# Substitutions in a minibinder against HypA

The target is the hydrogenase maturation factor HypA from Pseudomonadota.

Target sequence: MHEVSLCQGIVELLQEKAEVESFSCIQSIRLEIGLLSCVEAEAMRFAFDAVAAGTVAQGAKLEIDEVPGLGWCSRCASEVRIDHRYDACPNCESYPLEIRQGDEMRIKYVEVV

Starting binder sequence: QLLDDLEIRRFLSFDEDDKPYLRLSATLPDGDREVTVYMSRNDDGTPLYVEDDGDFDFEEFLKIFRELIRRARELLRRR

Folding the sequences together gives this model.
Amino acid sequence: MHEVSLCQGIVELLQEKAEVESFSCIQSIRLEIGLLSCVEAEAMRFAFDAVAAGTVAQGAKLEIDEVPGLGWCSRCASEVRIDHRYDACPNCESYPLEIRQGDEMRIKYVEVV
Amino acid sequence: QLLDDLEIRRFLSFDEDDKPYLRLSATLPDGDREVTVYMSRNDDGTPLYVEDDGDFDFEEFLKIFRELIRRARELLRRR
Repeated sequence: MHEVSLCQGIVELLQEKAEVESFSCIQSIRLEIGLLSCVEAEAMRFAFDAVAAGTVAQGAKLEIDEVPGLGWCSRCASEVRIDHRYDACPNCESYPLEIRQGDEMRIKYVEVV
Repeated sequence: QLLDDLEIRRFLSFDEDDKPYLRLSATLPDGDREVTVYMSRNDDGTPLYVEDDGDFDFEEFLKIFRELIRRARELLRRR
């Protein structure tokens, strides 16, 4: 499952940072999930519980901010809201749009002890 | 127990380029104020401090900063 691999990558990164930044336990993780990213927030929550067990992230609260998709339309010279990565401009139907937001999943911050 | 009034929360945060930095947050004894100190690392691994960008009381910052350094030293000794 795609979300399991993402969670494993997150936990591996945070295990490495635990040594550098001298923390041993993660209390919460705040993610941004772009709505264009095809990452499902509920699938991430489910996968995270399994992947975090036995790691510095065990028991951490997973907090998710969903980020809407925005594309730049050069013909309209404006940002437009889009629901899918390959949408045309809703105003003038030009394509492609330059994706400006909503196509990635990122860690914003984690609370550590 | 005035020293127990500081609640310090520690965050590993990531900027827009996914560069990690340490963020320390302390709630002052009046419960209404929170002071945040940003720390990152230079390329050589030494700490880099970045202040919150709002209006800020320098004397209160020094108080919080000294306590945060004291607590960081305690954590390093546990390693």

All structures and binding outcomes described here are computed predictions, not measurements.

## Step 1: N42E

With N42E in a binder loop, predicted affinity increases sharply. Neither the asparagine nor the glutamate holds a lasting contact with the target. Elsewhere, binder L12 shifts its packing from target F23 to target E21, and binder R78 comes to rest against target S22. The substitution adds a negative charge, but the contacts do not explain so large a gain. This variant becomes the parent, the design on which further substitutions are made.

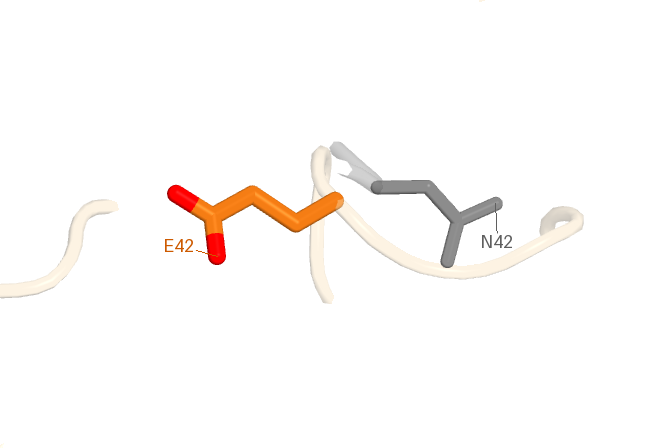
Binder N42E, with the old side chain in gray and the new one in orange; target residues, blue in close-ups, are too distant to be drawn here. Dashes in these pictures mark polar contacts in a single prediction; a bond that most other predictions lack is treated as absent in the text.

## Step 2: R10L, F14Y and R23G

Combining R10L and F14Y in the binder's first strand with R23G in its second sends computed binding far down. In the parent, R10 hydrogen-bonds to the backbone of target S22 and lies against target V112, F14 packs against target I107, and R23 rests on target Y109. The backbones of R10 and F14 also pair with target V112 and K108, respectively.

The variant cannot be placed reliably on the target, so its contacts are unknown. Leucine has no side-chain hydrogen-bond donor, tyrosine adds a hydroxyl beside a nonpolar residue, and glycine removes a side chain and tends to destabilize strands. Any of these could contribute. The parent stays.

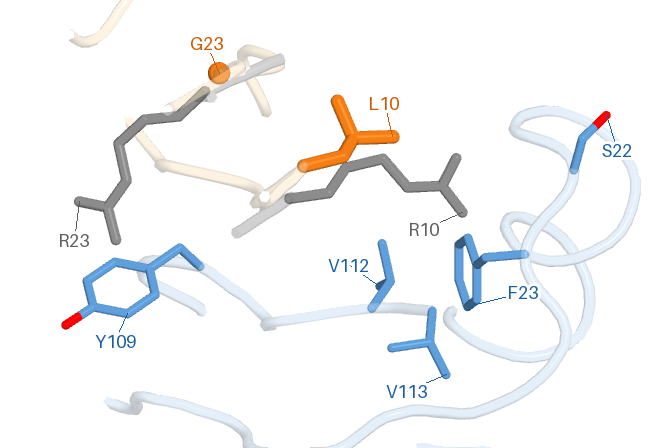
Binder R10L and R23G, with the variant laid onto the parent's pose, beside target S22, F23, Y109, V112 and V113.

## Step 3: L62I

L62I, in the binder's helix, leaves predicted affinity about the same. One hydrophobic side chain replaces its isomer, and neither engages the target, which fits the neutral result. L62 is retained.

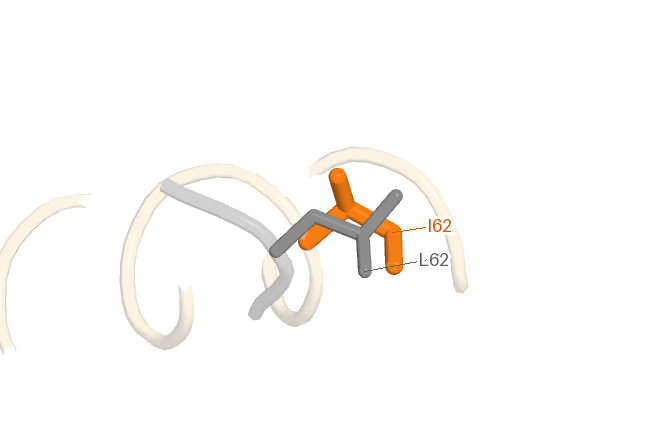
Binder L62I, with no target residue near enough to draw.

## Step 4: L28M, G45S and R66D

The variant with L28M and G45S in binder loops and R66D in the helix is expected to be a stronger binder. None of these positions makes a persistent target contact before or after, and the only interface change is that binder R78 stops packing against target S22. The contacts do not account for the gain, and no single substitution can be credited. All three pass into the new parent.

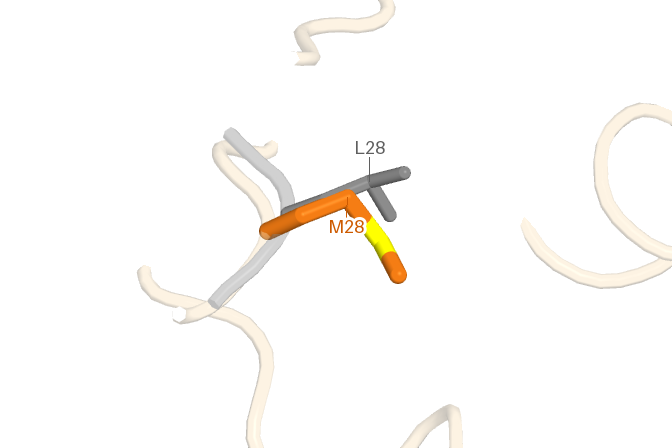
Binder L28M, with no target residue close enough to show.

## Step 5: R10K

Predicted affinity decreases steeply with R10K in the binder's first strand. Lysine preserves the backbone pairing with target V112, but loses the arginine's packing against that residue and its hydrogen bond to the backbone of target E21. Binder L12 also comes away from target K17 and E21, while binder R78 gains a hydrogen bond to target S22.

Since both side chains are positive, charge alone appears insufficient. Arginine's longer reach and flat guanidinium group, with its several donors, probably suit the target backbone here better than lysine's amine does. The parent keeps R10.

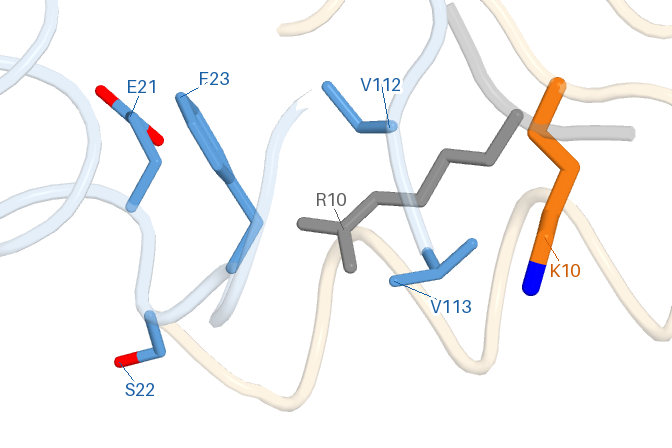
Binder R10K beside target E21, S22, F23, V112 and V113.

## Step 6: F14L and R23L

Computed binding drops a long way when F14L and R23L are made in the binder's first two strands. Binder L14 still pairs with the backbone of target K108 and packs against target I107, and it also reaches target K17, but the backbone hydrogen bond to target R106 is gone. Binder L23 loses the arginine's contact with target Y109.

Binder D15 and D18 also let go of target R106, and binder R10 loses its bond to target E21. The smaller leucines may seat the strands less well, though their effects cannot be separated. Neither is kept.

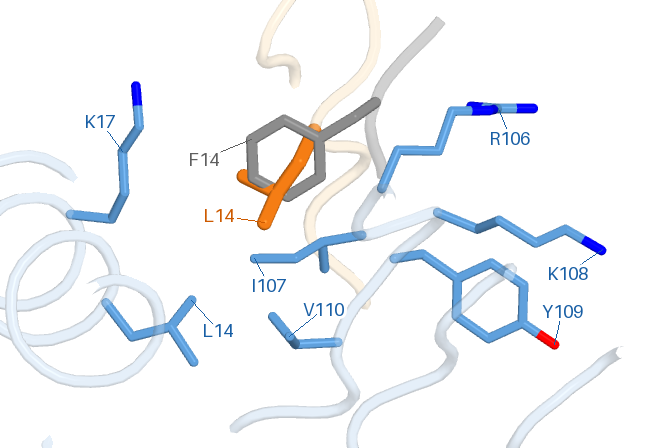
Binder F14L among target L14, K17 and R106 through V110.

## Step 7: R41L, L48F and R78N

R41L in a loop, L48F in the fourth strand and R78N in the helix give what is expected to be a much weaker binder. Binder L41 still lies against target E21 but cannot form the arginine's salt bridge, and binder R79 now pairs with that glutamate. Binder position 48 stays out of contact, and position 78 only grazes target S22 in either form.

Binder R10 loses its hydrogen bond to target E21, binder R23 leaves target Y109, and binder L12 moves from target E21 to F23 and V110. These wider shifts may matter, but they cannot be assigned to one substitution. The parent is unchanged.

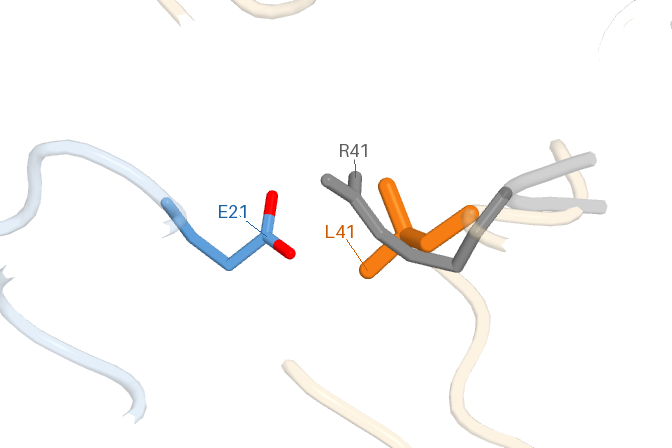
Binder R41L next to target E21.

## Step 8: D15Y and R41Y

With D15Y in the binder's first strand and R41Y in a loop, predicted affinity decreases. Binder Y15 lacks the backbone hydrogen bond that the aspartate makes with target R106, and the salt bridge from binder D18 to R106 also disappears. Binder Y41 keeps packing against target E21 without the charge pairing.

Binder L12 trades target K17 for F23 and V112, and binder F14 gains contact with target K108. This added packing apparently does not compensate, though which tyrosine costs more is unresolved. Both are discarded.

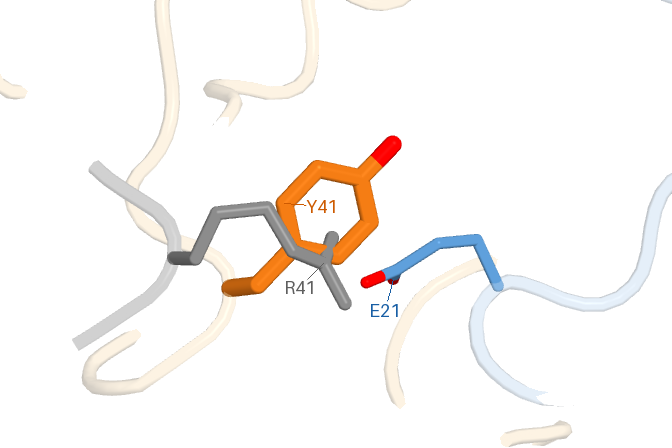
Binder R41Y next to target E21.

## Step 9: E16P

Computed binding goes down with E16P, in the loop after the binder's first strand. The glutamate only brushes target R106 and the proline has no stable contact, but neighboring binder residues F14 and D15 both lose their backbone hydrogen bonds to R106. Binder L12 moves from target K17 to F23 and V112, and F14 picks up target L13. Proline restricts backbone geometry and may pull the end of the strand out of alignment. E16 remains in the parent.

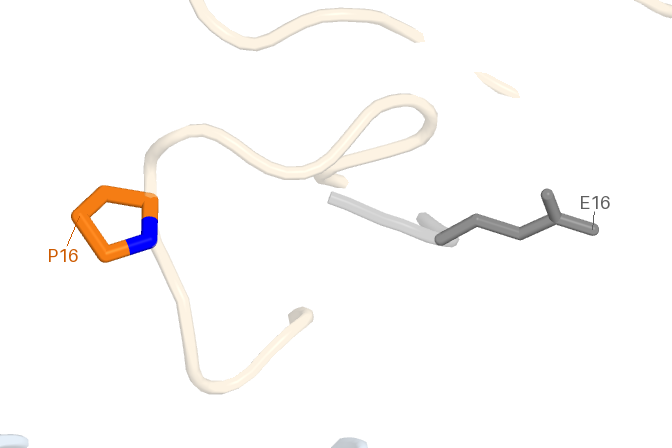
Binder E16P, with the parent laid onto the new pose and no target residue near enough to draw.

## Step 10: S13N and D18G

Predicted affinity increases with S13N in the binder's first strand and D18G in its second. Where the serine only skims target K108 and Y109, the larger asparagine packs against Y109. The glycine gives up the aspartate's salt bridge with target R106, so that bridge is dispensable in this setting.

Better coverage of the tyrosine ring is a plausible source of the gain, and glycine might also ease the turn between the strands, but neither substitution is tested alone. Both are carried forward.

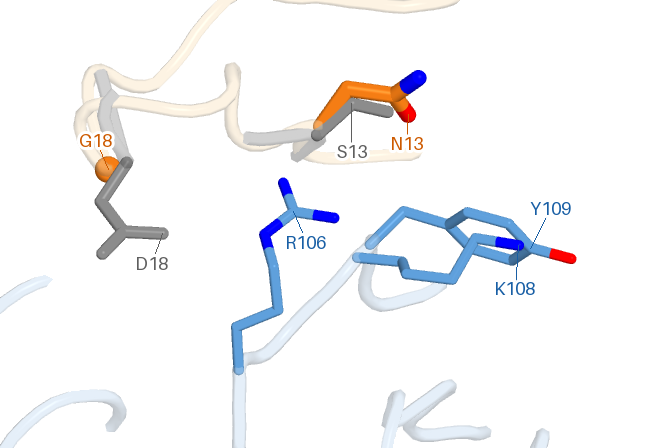
Binder S13N and D18G with target R106, K108 and Y109.

## Step 11: L12Q and F14Q

Placing L12Q and F14Q in the first strand is expected to make a far weaker binder. In the parent, L12 packs against target E21 and F14 against target I107, while their backbones pair with target V110 and K108. No dependable bound arrangement emerges for the variant.

Residues two apart on a strand point the same way, so the pair turns a hydrophobic patch polar. Glutamine can make the same backbone bonds, which suggests that the loss comes from the side chains. The parent stands.

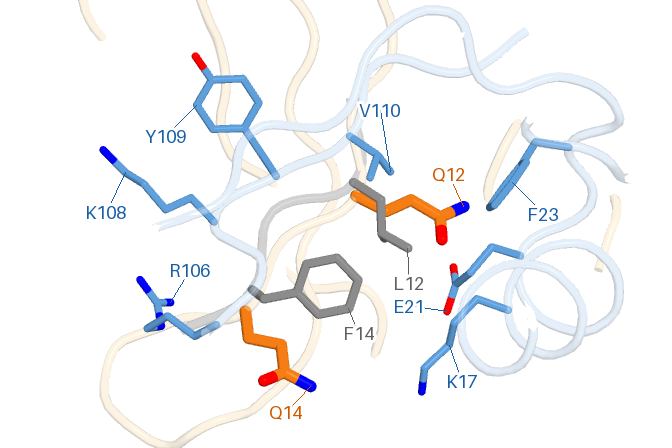
Binder L12Q and F14Q, with the variant laid onto the parent's pose, near target K17, E21, F23, R106 and K108 through V110.

## Step 12: R10N and R79G

Computed binding falls sharply with R10N in the first strand and R79G at the binder's C-terminus. Binder N10 retains the backbone pairing with target V112, but loses the packing there and the hydrogen bonds to the backbone of target E21 and S22. Binder position 79 makes only glancing contact with target V20 and S22 before and after.

Asparagine is probably too short to replace arginine, and the lost contacts resemble those of R10K, although R79G may add to the cost. Neither is adopted.

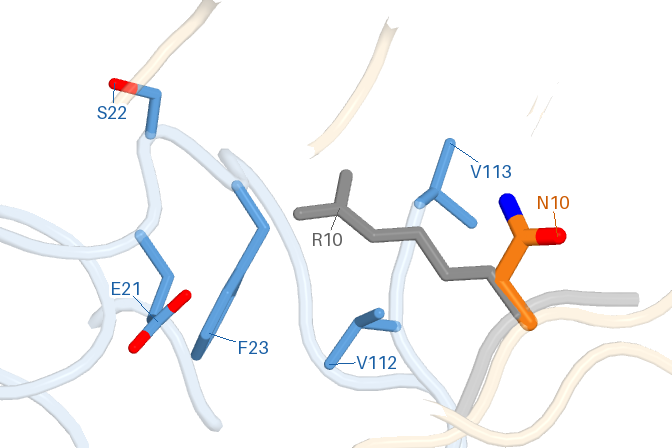
Binder R10N beside target E21, S22, F23, V112 and V113.

## Step 13: R41L

Made alone, the loop substitution R41L leaves computed binding essentially level. Leucine keeps the packing against target E21 and loses the salt bridge, while binder R79 forms its own bridge to E21 and binder F14 gains contact with target L13. One arginine may be standing in for the other.

This suggests that R41L alone does not explain the drop in step 7, although the parent has changed since then. R41 is retained.

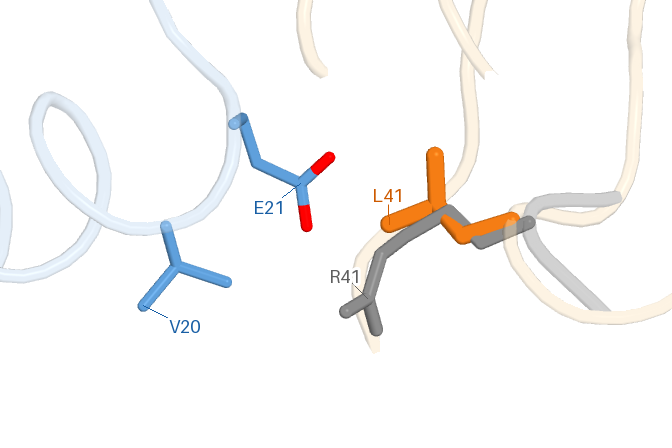
Binder R41L with target V20 and E21.

## Step 14: D5R

Predicted affinity holds about steady with D5R, in the loop before the binder's first strand. Neither side chain has a sustained target contact, which probably explains why even a charge reversal is tolerated. The substitution is not carried forward.

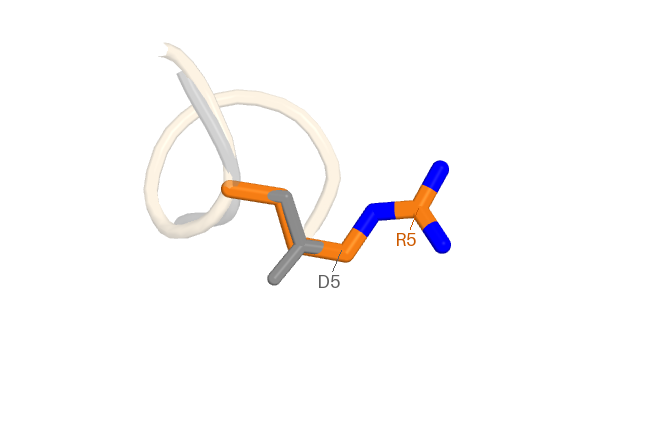
Binder D5R, with no target residue within drawing range.

## Step 15: R10I, D15E and E16D

R10I and D15E in the binder's first strand, with E16D in the following loop, bring a large decrease in predicted affinity. Binder I10 keeps both packing and backbone pairing with target V112, but its side chain cannot hydrogen-bond to target E21 and S22. Binder E15 loses the backbone bond to target R106, while binder D16 gains a salt bridge to it. Binder F14 adds packing against target K108 and Y109, and binder L12 leaves target E21.

The effects are not isolated, but the result fits the idea that binder position 10 needs arginine's hydrogen bonds and that packing alone is not enough. The parent stays.

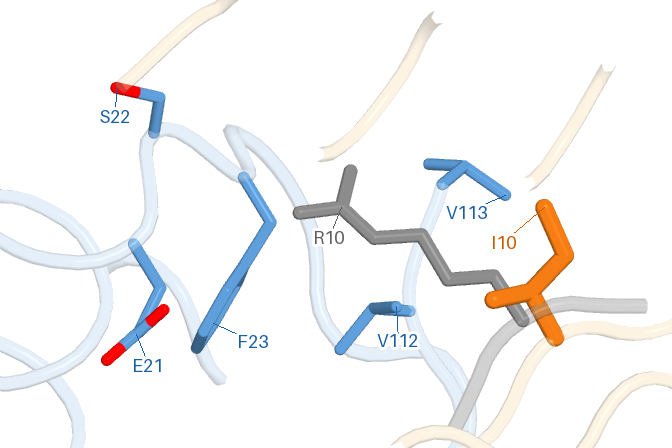
Binder R10I beside target E21, S22, F23, V112 and V113.

## Step 16: L12I and D17E

With L12I in the binder's first strand and D17E in the next loop, the variant is expected to bind about as well as the parent. Isoleucine keeps the contact with target E21 and the backbone pairing with target V110, and adds packing against target F23, V110 and V112. Binder F14 gains target Y109, while binder position 17 remains off the interface.

Binder position 12 seems to accept either aliphatic side chain, but the wider contact brings no evident benefit. Neither substitution is kept.

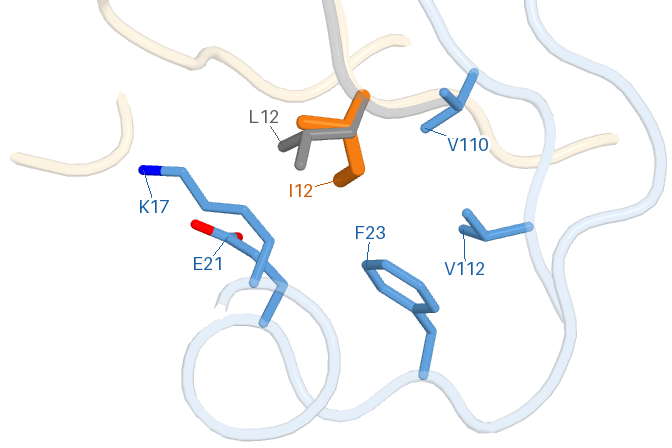
Binder L12I among target K17, E21, F23, V110 and V112.

## Step 17: F11E

Computed binding goes down heavily with F11E in the binder's first strand. The parent's phenylalanine lies across target Y109, V110 and E111, whereas the variant has no trustworthy placement on the target. Glutamate removes the aromatic surface and would bring a negative charge close to target E111, and both changes are likely to be unfavorable. F11 stays.

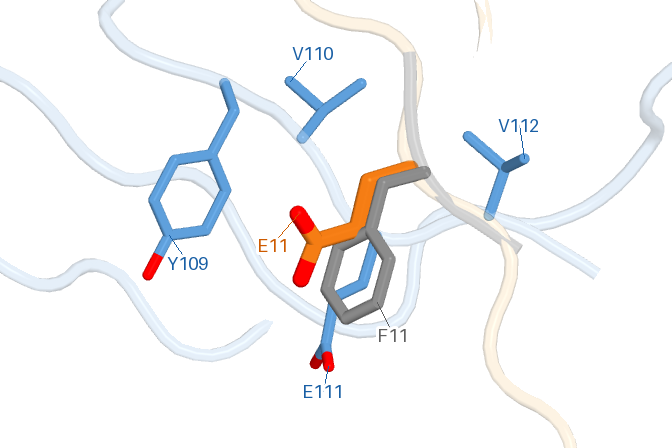
Binder F11E with target Y109, V110, E111 and V112.

## Step 18: R79V

R79V, at the C-terminus, is expected to give a weaker binder. The arginine only lightly touches target V20 and S22, and the valine makes no lasting contact. So small a contact change does not explain the result, though a loss of longer-range attraction to target E21 is possible. The parent keeps R79.

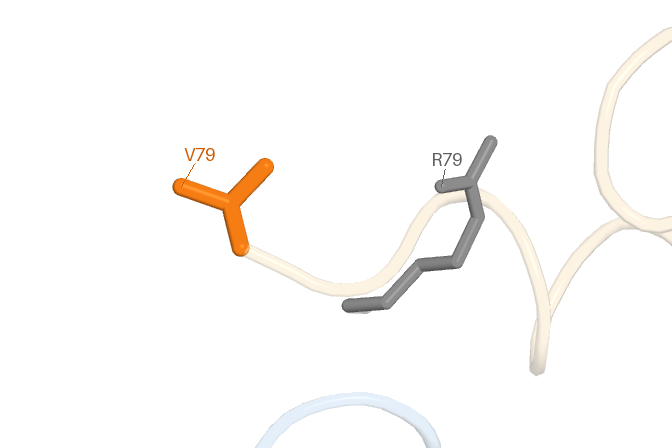
Binder R79V, with the parent laid onto the new pose and no target residue close enough to show.

## The final design

The best design is the parent from step 10, which carries S13N, D18G, L28M, N42E, G45S and R66D. Its predicted affinity is far above that of the start, and its interface is modelled with confidence.

Final binder sequence: QLLDDLEIRRFLNFDEDGKPYLRLSATMPDGDREVTVYMSREDDSTPLYVEDDGDFDFEEFLKIFDELIRRARELLRRR

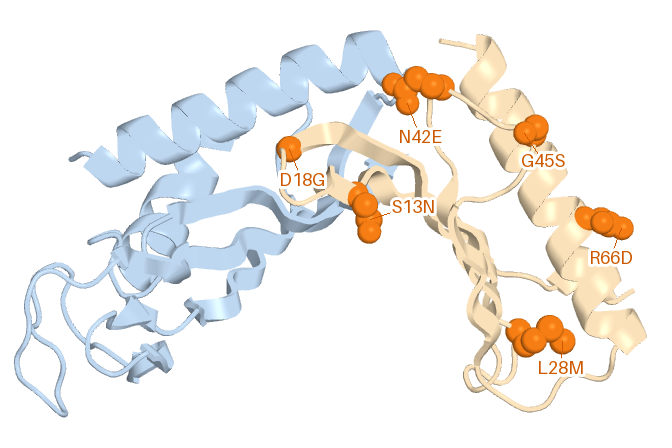
The whole final complex, with the target in pale blue, the binder in pale orange and side chains that differ from the start as orange spheres.

## What HypA wants from a binder

The predictions favor a binder strand, residues 9 to 15, laid along target R106 to V112. Binder positions 10, 12 and 14 pair backbone to backbone with target V112, V110 and K108. Along this binder strand, position 10 favors arginine, which reaches the backbone of target E21 and S22, and position 11 favors phenylalanine over glutamate against target Y109 to E111. Position 12 accepts leucine or isoleucine. Phenylalanine against target I107 is the best-supported choice at position 14, although its replacements all come with other substitutions.

Around this core, binder N13 and R23 cover target Y109, and binder R9, which is never varied, forms a salt bridge with target E111. Binder R41 pairs with target E21, but leucine is tolerated there in a variant where binder R79 takes up the bridge. Some gains come from positions with no target contact and remain unexplained.

The predictions argue against replacing binder R10, even with lysine, and against glutamate at binder position 11, glutamines at 12 and 14 together, proline at 16 and valine at 79. They favor preserving the strand's hydrogen bonds and hydrophobic side chains over simply adding more contacts.